# A helical minibinder against adenosylmethionine decarboxylase

The target was adenosylmethionine decarboxylase from an unclassified Candidatus Micrarchaeota organism, possibly a single domain of the enzyme: MLDLREGDSRALDSEKKVAHFLEDVPGAIGMRKISKPSVKRFKSGRDYGVSGFVMLAESHVSVHTYPRKRAAFIDIFSCRGFDAAAMTEMALRTFGGKIRARSEKRSIS

The starting design was a minibinder of 89 residues: MSELEQTVQEGKEMVLGAFEEVVRNLPDPERYRPLLFASIDSYARLVRRFFVPMARSPELARRVERAIRESAARAARKLREAFRARAAQ

Backbone model:
Amino acid sequence: MLDLREGDSRALDSEKKVAHFLEDVPGAIGMRKISKPSVKRFKSGRDYGVSGFVMLAESHVSVHTYPRKRAAFIDIFSCRGFDAAAMTEMALRTFGGKIRARSEKRSIS
Amino acid sequence: MSELEQTVQEGKEMVLGAFEEVVRNLPDPERYRPLLFASIDSYARLVRRFFVPMARSPELARRVERAIRESAARAARKLREAFRARAAQ
Repeated sequence: MLDLREGDSRALDSEKKVAHFLEDVPGAIGMRKISKPSVKRFKSGRDYGVSGFVMLAESHVSVHTYPRKRAAFIDIFSCRGFDAAAMTEMALRTFGGKIRARSEKRSIS
Repeated sequence: MSELEQTVQEGKEMVLGAFEEVVRNLPDPERYRPLLFASIDSYARLVRRFFVPMARSPELARRVERAIRESAARAARKLREAFRARAAQ
């Protein structure tokens, strides 16, 4: 999990930037996508942002942004190891800011 | 239904659409069955972690958690149906 803070509010509020980030994930971690990225805007009271999702051969990746708070929540559920540093660098290039990373390994059974 | 509950339902449809696309369109979708079902559970936990804190009252938080659980159960049912339909081809 990547917890992004102090990001660029304009980039975080961009459906195109979120979709582009998700399109670049397969190349960054060496996995083939098996679905098209899906992106959807949300709002609830004063909270708003963009949610996105893509399915890869051995994982999925999701993004939920909070432009008003300059934050994003990026999760990678994976059945095998992946290059977390590459994911972090790509997220910083797309949204700016700072990232705390957490990892949790899960098995498919 | 509150805006937050609606958002949870719409997110479920987005994820389910991607899963149905995999089952419908890939040549060997059974190799992805374990990943797809595990991803429903993983995604439900992510959505809970992201959206439950947005609830401004304990009552709304409980409703959002229920919506997430019900959405995951419905997604699992729909995914089973998609696999059955594909196997019947």

The site lay mostly on the target's β-strands. There, the hydrophobic side chains of Phe42, Phe53, Met55, Tyr66, Phe73 and Phe77 shared a surface with the polar His60, Ser62, His64 and Asp75. The binder's first helix ran from target Ser44 past Lys40 toward Ile34, and its second came back across Phe77 to Phe42 and Tyr66.

All structures and binding effects here were computed rather than measured, and could be mistaken. Each candidate was made from, and compared with, the best design up to that point, called the parent sequence.

## The second helix and the rim of the site

L35I was predicted to diminish binding sharply. Binder Leu35, early in the second helix, had nestled among target Met55, Glu58, Ser59, Phe77 and Ile108, whereas the isoleucine variant could not be placed reliably on the target. The two side chains are equal in size, but isoleucine branches next to the backbone, which may have suited neither the pocket nor the helix.

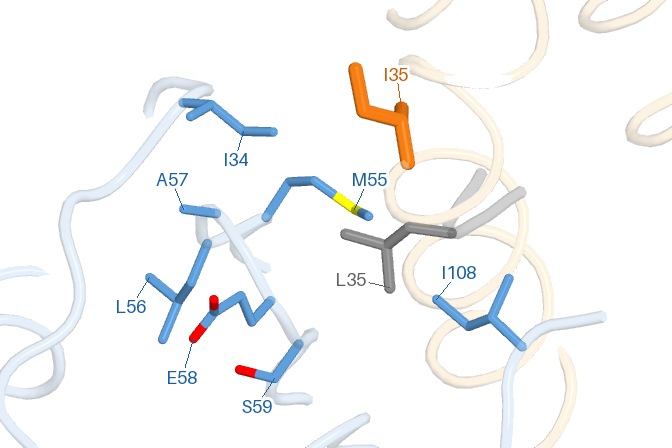
L35I, overlaid on the earlier design's pose near target Met55, Glu58, Ser59 and Ile108, with the old side chain gray, the new one orange and target residues blue. Only one of the repeated predictions is pictured each time, with dashes for its possible hydrogen bonds; the discussion ignores those that don't recur across predictions.

E10Y+E21Y+M54L came out behind in the prediction. Binder Tyr10 lay against target Lys40 as the glutamate had, though without a complementary charge, and position 21 stayed marginal. Binder Met54 had touched target Phe42 and Tyr66; leucine kept Tyr66 but exchanged Phe42 for Asp47, a poorer partner for a hydrocarbon. Binder Phe51 gained target His64. The loss could not be assigned to any one mutation.

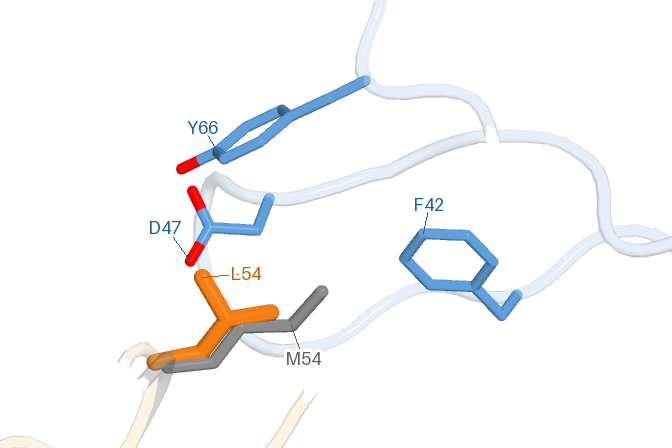
M54L beside target Phe42, Asp47 and Tyr66.

For L4R+E10I+R49M, the predicted effect was strongly negative. In the parent sequence, Leu4 had rested on target Ser44, Glu10 on Lys40, and Arg49 on Met1 and Phe73. Methionine would have relieved the like-charge pairing of binder Arg49 with target Arg102, but the candidate had no dependable binding mode, so the source of the damage remained unclear.

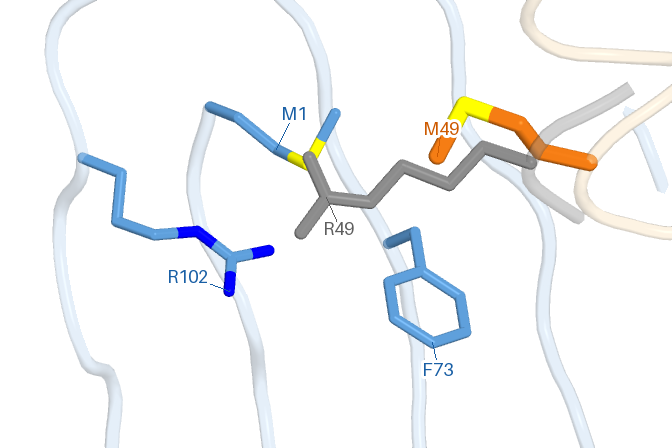
R49M with target Met1, Phe73 and Arg102.

A38R fell far behind in the prediction. The small binder Ala38 had sat against target Phe77, and with a long, charged arginine there, no convincing arrangement of the complex emerged. That left no new contacts from which to read a cause.

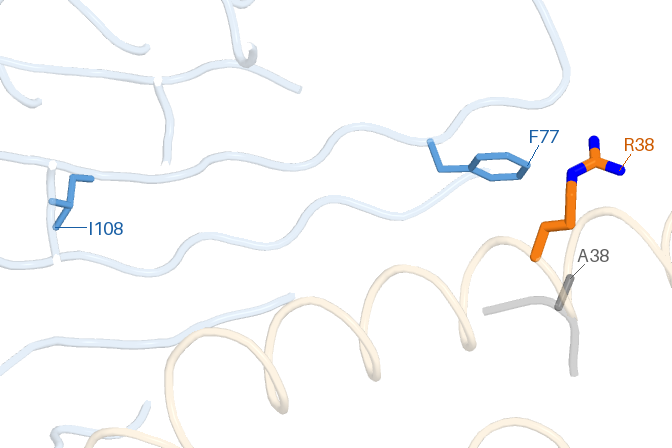
A38R near target Phe77 and Ile108.

F19N+E21R+R49Q was also predicted to diminish binding greatly. None of the new side chains held a stable contact, whereas binder Phe19 had engaged target Phe53 and Met55, and binder Arg49 had reached Met1 and Phe73. Binder Ser39 also lost its hydrogen bond to target His60, and binder Tyr43 left Phe53. Putting a polar asparagine over a hydrophobic patch was a plausible cause, though it was never tested alone.

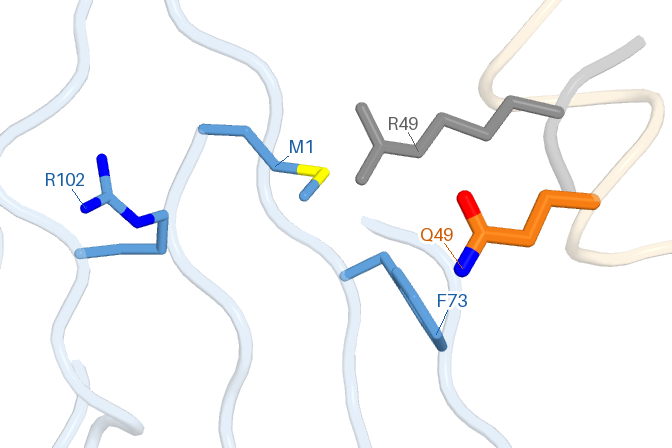
R49Q with target Met1, Phe73 and Arg102.

## The first helix near target Lys40

E10D had a large negative predicted effect. The binder's aspartate retained both the charge and the contact with target Lys40, yet on the second helix Pro34 lost target Ile108 and Arg49 lost target Phe73. The shorter, less helix-friendly side chain may have shifted the binder, but the local contacts did not explain so large a change.

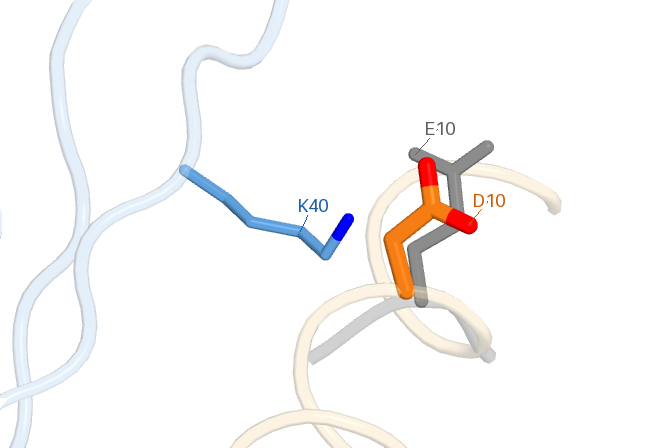
E10D next to target Lys40.

G11L was predicted to boost binding, and this candidate became the parent sequence. Binder Gly11 had made no consistent contact, while leucine reached target Lys40 and Ser51. It probably filled an empty space and may also have steadied the helix, which glycine tends to loosen. Binder Met14 gave up target Gly52 and binder Leu35 gave up Ile108, apparently at a tolerable cost.

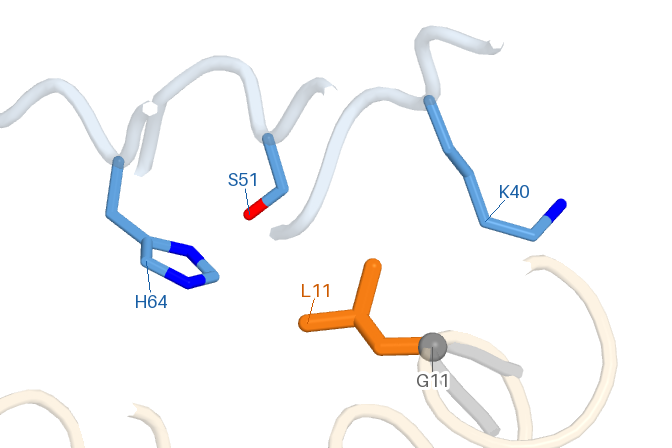
G11L among target Lys40, Ser51 and His64.

## The aromatic pocket and its polar neighbours

L11S+V15M+F50M came out far behind the new parent sequence in the prediction. Binder Ser11 lost the leucine's contacts and only grazed target His64. Binder Met15 still met target Phe53, and Met50 retained the phenylalanine's partners, target Phe42, His64, Tyr66 and Phe73. A new hydrogen bond from binder Ser42 to target Asp75 and a contact from binder Leu46 to Ser62 did not compensate. Lost bulk at position 11 likely contributed, although removing the ring at 50 could have mattered too.

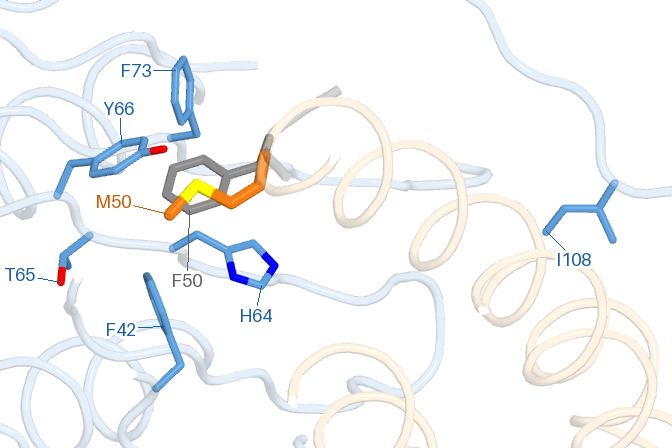
F50M among target Phe42, His64, Tyr66 and Phe73.

The predicted effect of F50Y was negative. Binder Tyr50 kept the ring's contacts with target Phe42, His64, Tyr66 and Phe73, and added a hydrogen bond to the backbone of Thr65. A hydroxyl must shed water to enter such a pocket, and the new bond perhaps failed to repay that cost.

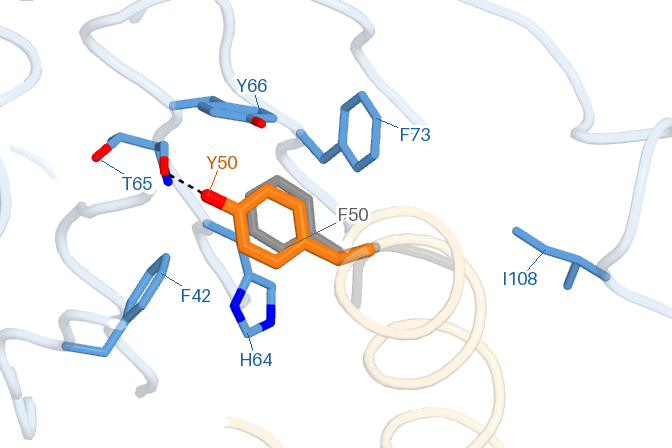
F50Y with target Phe42, His64, Thr65, Tyr66 and Phe73.

L46S came out ahead in the prediction and was carried forward with G11L. Binder Leu46 had pressed against target His64, Phe73 and Asp75. Serine stayed beside Asp75 and formed hydrogen bonds to target Ser62 and His64, while binder Glu10 gained a salt bridge to target Lys40. This patch was largely polar, so a small hydroxyl group probably served it better than a leucine that covered polar atoms without pairing with them.

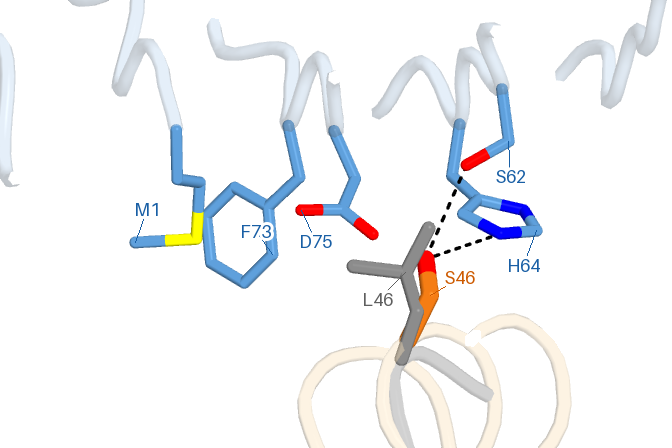
L46S facing target Ser62, His64, Phe73 and Asp75.

## Across target Phe53, Phe77 and Phe42

A18T left predicted binding essentially unchanged and was not kept. Binder Ala18 had only brushed target Ser35; threonine made a hydrogen bond to Ser38 and leaned on Phe53. A salt bridge also appeared between binder Arg49 and target Glu104. Threonine's weaker preference for helices may have offset these additions.

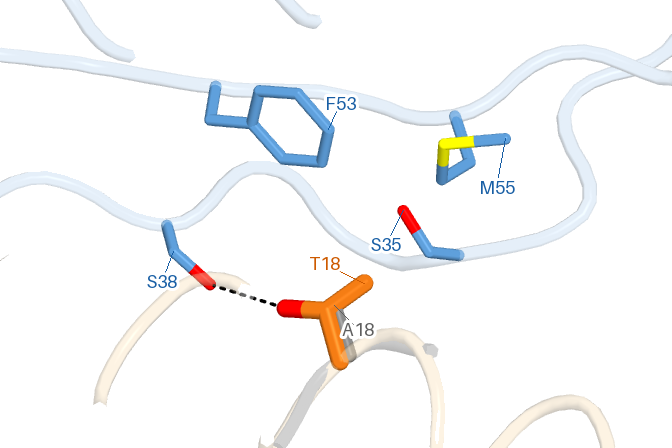
A18T near target Ser35, Ser38 and Phe53.

A38R, now on a parent sequence carrying Leu11 and Ser46, came out about level in the prediction, and alanine stayed. Binder Arg38 lay on target Phe77 just as Ala38 had. Its earlier failure therefore seemed to depend on the surrounding sequence; perhaps a better-anchored binder could accommodate a change that had unsettled the starting design.

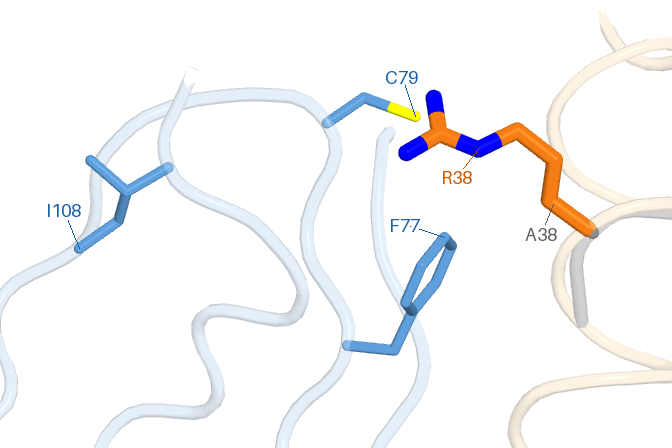
A38R beside target Phe77, Cys79 and Ile108.

T7V+F19M+A76K had a positive predicted effect, and all three mutations entered the parent sequence. Binder Val7 kept the threonine's contact with target Phe42, with a methyl in place of the hydroxyl, plausibly a better match for the ring. Binder Met19 only skimmed target Phe53 and Met55, where phenylalanine had packed, and position 76 on the third helix made no lasting target contact before or after. Binder Met14 regained target Gly52 and binder Ala18 settled onto Phe53, while the salt bridge from binder Glu10 to target Lys40 disappeared. The first helix may have reseated, but no single mutation could be credited.

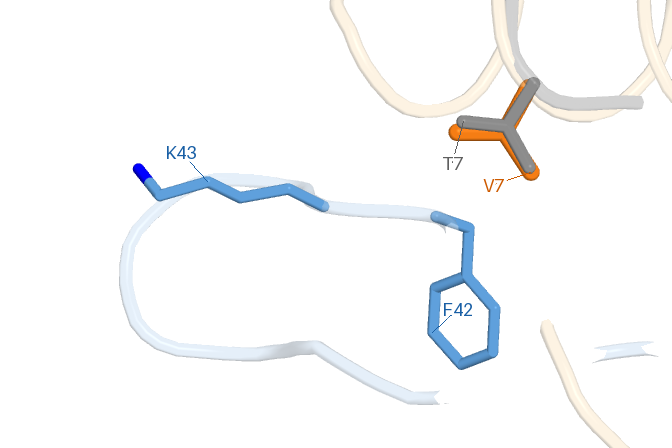
T7V with target Phe42 and Lys43.

On this parent sequence, F50Y was again predicted to diminish binding. Binder Tyr50 stayed in the aromatic pocket and now formed hydrogen bonds to the backbone of target Thr65 and Tyr66. The same outcome in a different background strengthened the inference that the pocket preferred a ring without a hydroxyl.

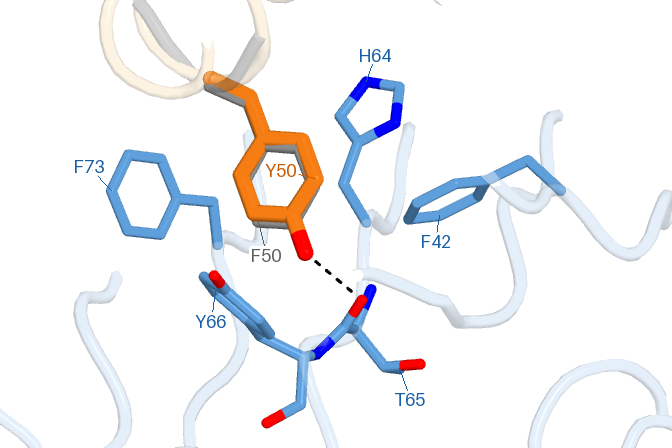
F50Y among target Phe42, His64, Thr65, Tyr66 and Phe73.

A38Y+V47Y+M54I finished far behind in the prediction. Binder Tyr38 added target Arg106 to the alanine's partners, Phe77 and Ile108, and binder Tyr47 pressed on His64, which valine had hardly reached. Binder Ile54 kept target Asp47 and Tyr66 but lost Phe42, as leucine had earlier. Elsewhere, binder Glu10 recovered its salt bridge and Met14 shifted from target Gly52 to Lys40 and Phe53, while binder Leu35 and Leu36 both came off target Met55. The added rings may have levered the second helix out of position, although their effects could not be separated from that of M54I.

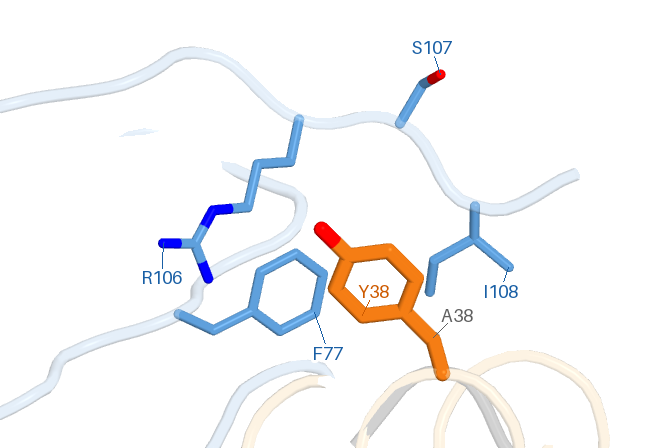
A38Y near target Phe77, Arg106 and Ile108.

A38R alone on the same parent sequence had a neutral predicted effect and was not adopted. Binder Ala38 had touched target Phe77 and Ile108, and arginine kept only Phe77. As in the previous test, the long side chain was tolerated without finding a charged partner.

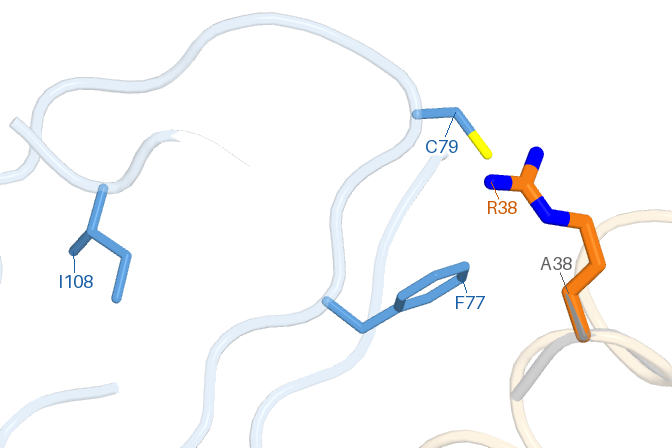
A38R with target Phe77, Cys79 and Ile108.

## The edge at target Ser44

E3S made no appreciable difference to predicted binding, so glutamate remained. Binder Glu3 had touched target Ser44 and formed a hydrogen bond to the backbone of Gly45; serine kept the contact and bonded to Ser44 instead. Binder Arg31 also no longer sat close to the like-charged target Arg32. At this edge, one polar contact seemed able to stand in for another.

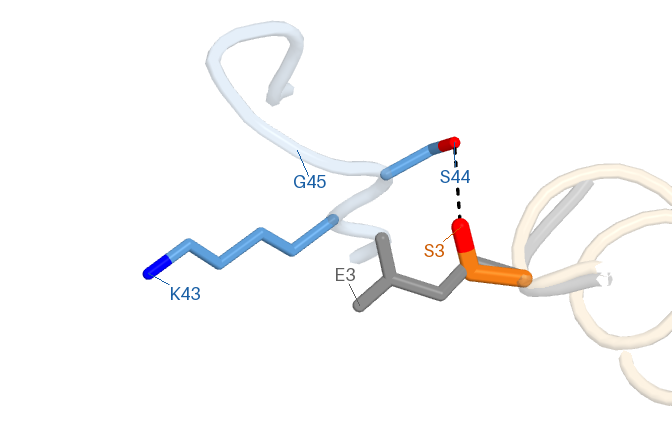
E3S beside target Lys43, Ser44 and Gly45.

## The whole interface

The best design carried T7V+G11L+F19M+L46S+A76K: MSELEQVVQELKEMVLGAMEEVVRNLPDPERYRPLLFASIDSYARSVRRFFVPMARSPELARRVERAIRESAARAKRKLREAFRARAAQ

It came out far ahead of the starting design in the prediction, and its interface was modelled with confidence.

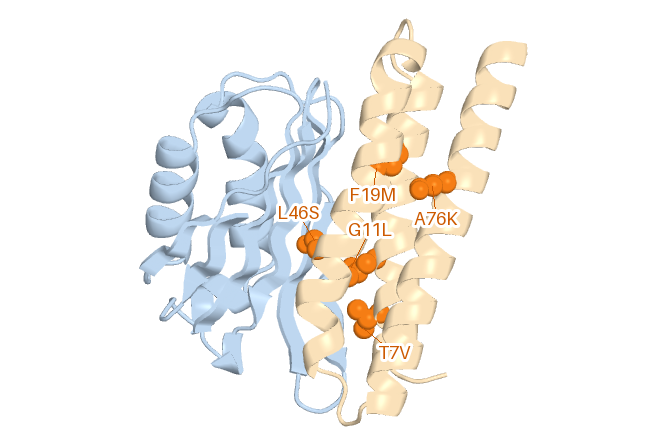
The final complex, with the target pale blue, the binder pale orange and the side chains that differ from the start as orange spheres.

The predictions favored a binder that covered the target's hydrophobic patches with well-fitted nonpolar side chains. On the first helix, that meant leucine at 11 against target Ser51, accompanied by Val7 on target Phe42 and by Val15 and Ala18 on target Phe53. On the second, it meant Leu35 between target Met55 and Phe77, and Phe50 in the pocket of target Phe42, His64, Tyr66 and Phe73, with binder Phe51 and Met54 alongside. The polar middle of the site favored small hydrogen-bonding residues: Ser46 paired with target His64 in the final model, and the unchanged Ser39 with target His60. Binder positions 3, 18 and, in the improved backgrounds, 38 accepted serine, threonine and arginine respectively, without predicted gain.

The predictions argued most directly against isoleucine at binder position 35, aspartate at 10 and tyrosine at 50. Combined mutations cautioned less firmly against small polar residues at 11 and 19, bulky rings at 38 and 47 together, and branched replacements for Met54. An added hydrogen bond was not enough by itself; it accompanied a predicted gain where a small polar side chain replaced a hydrophobic one over polar target residues.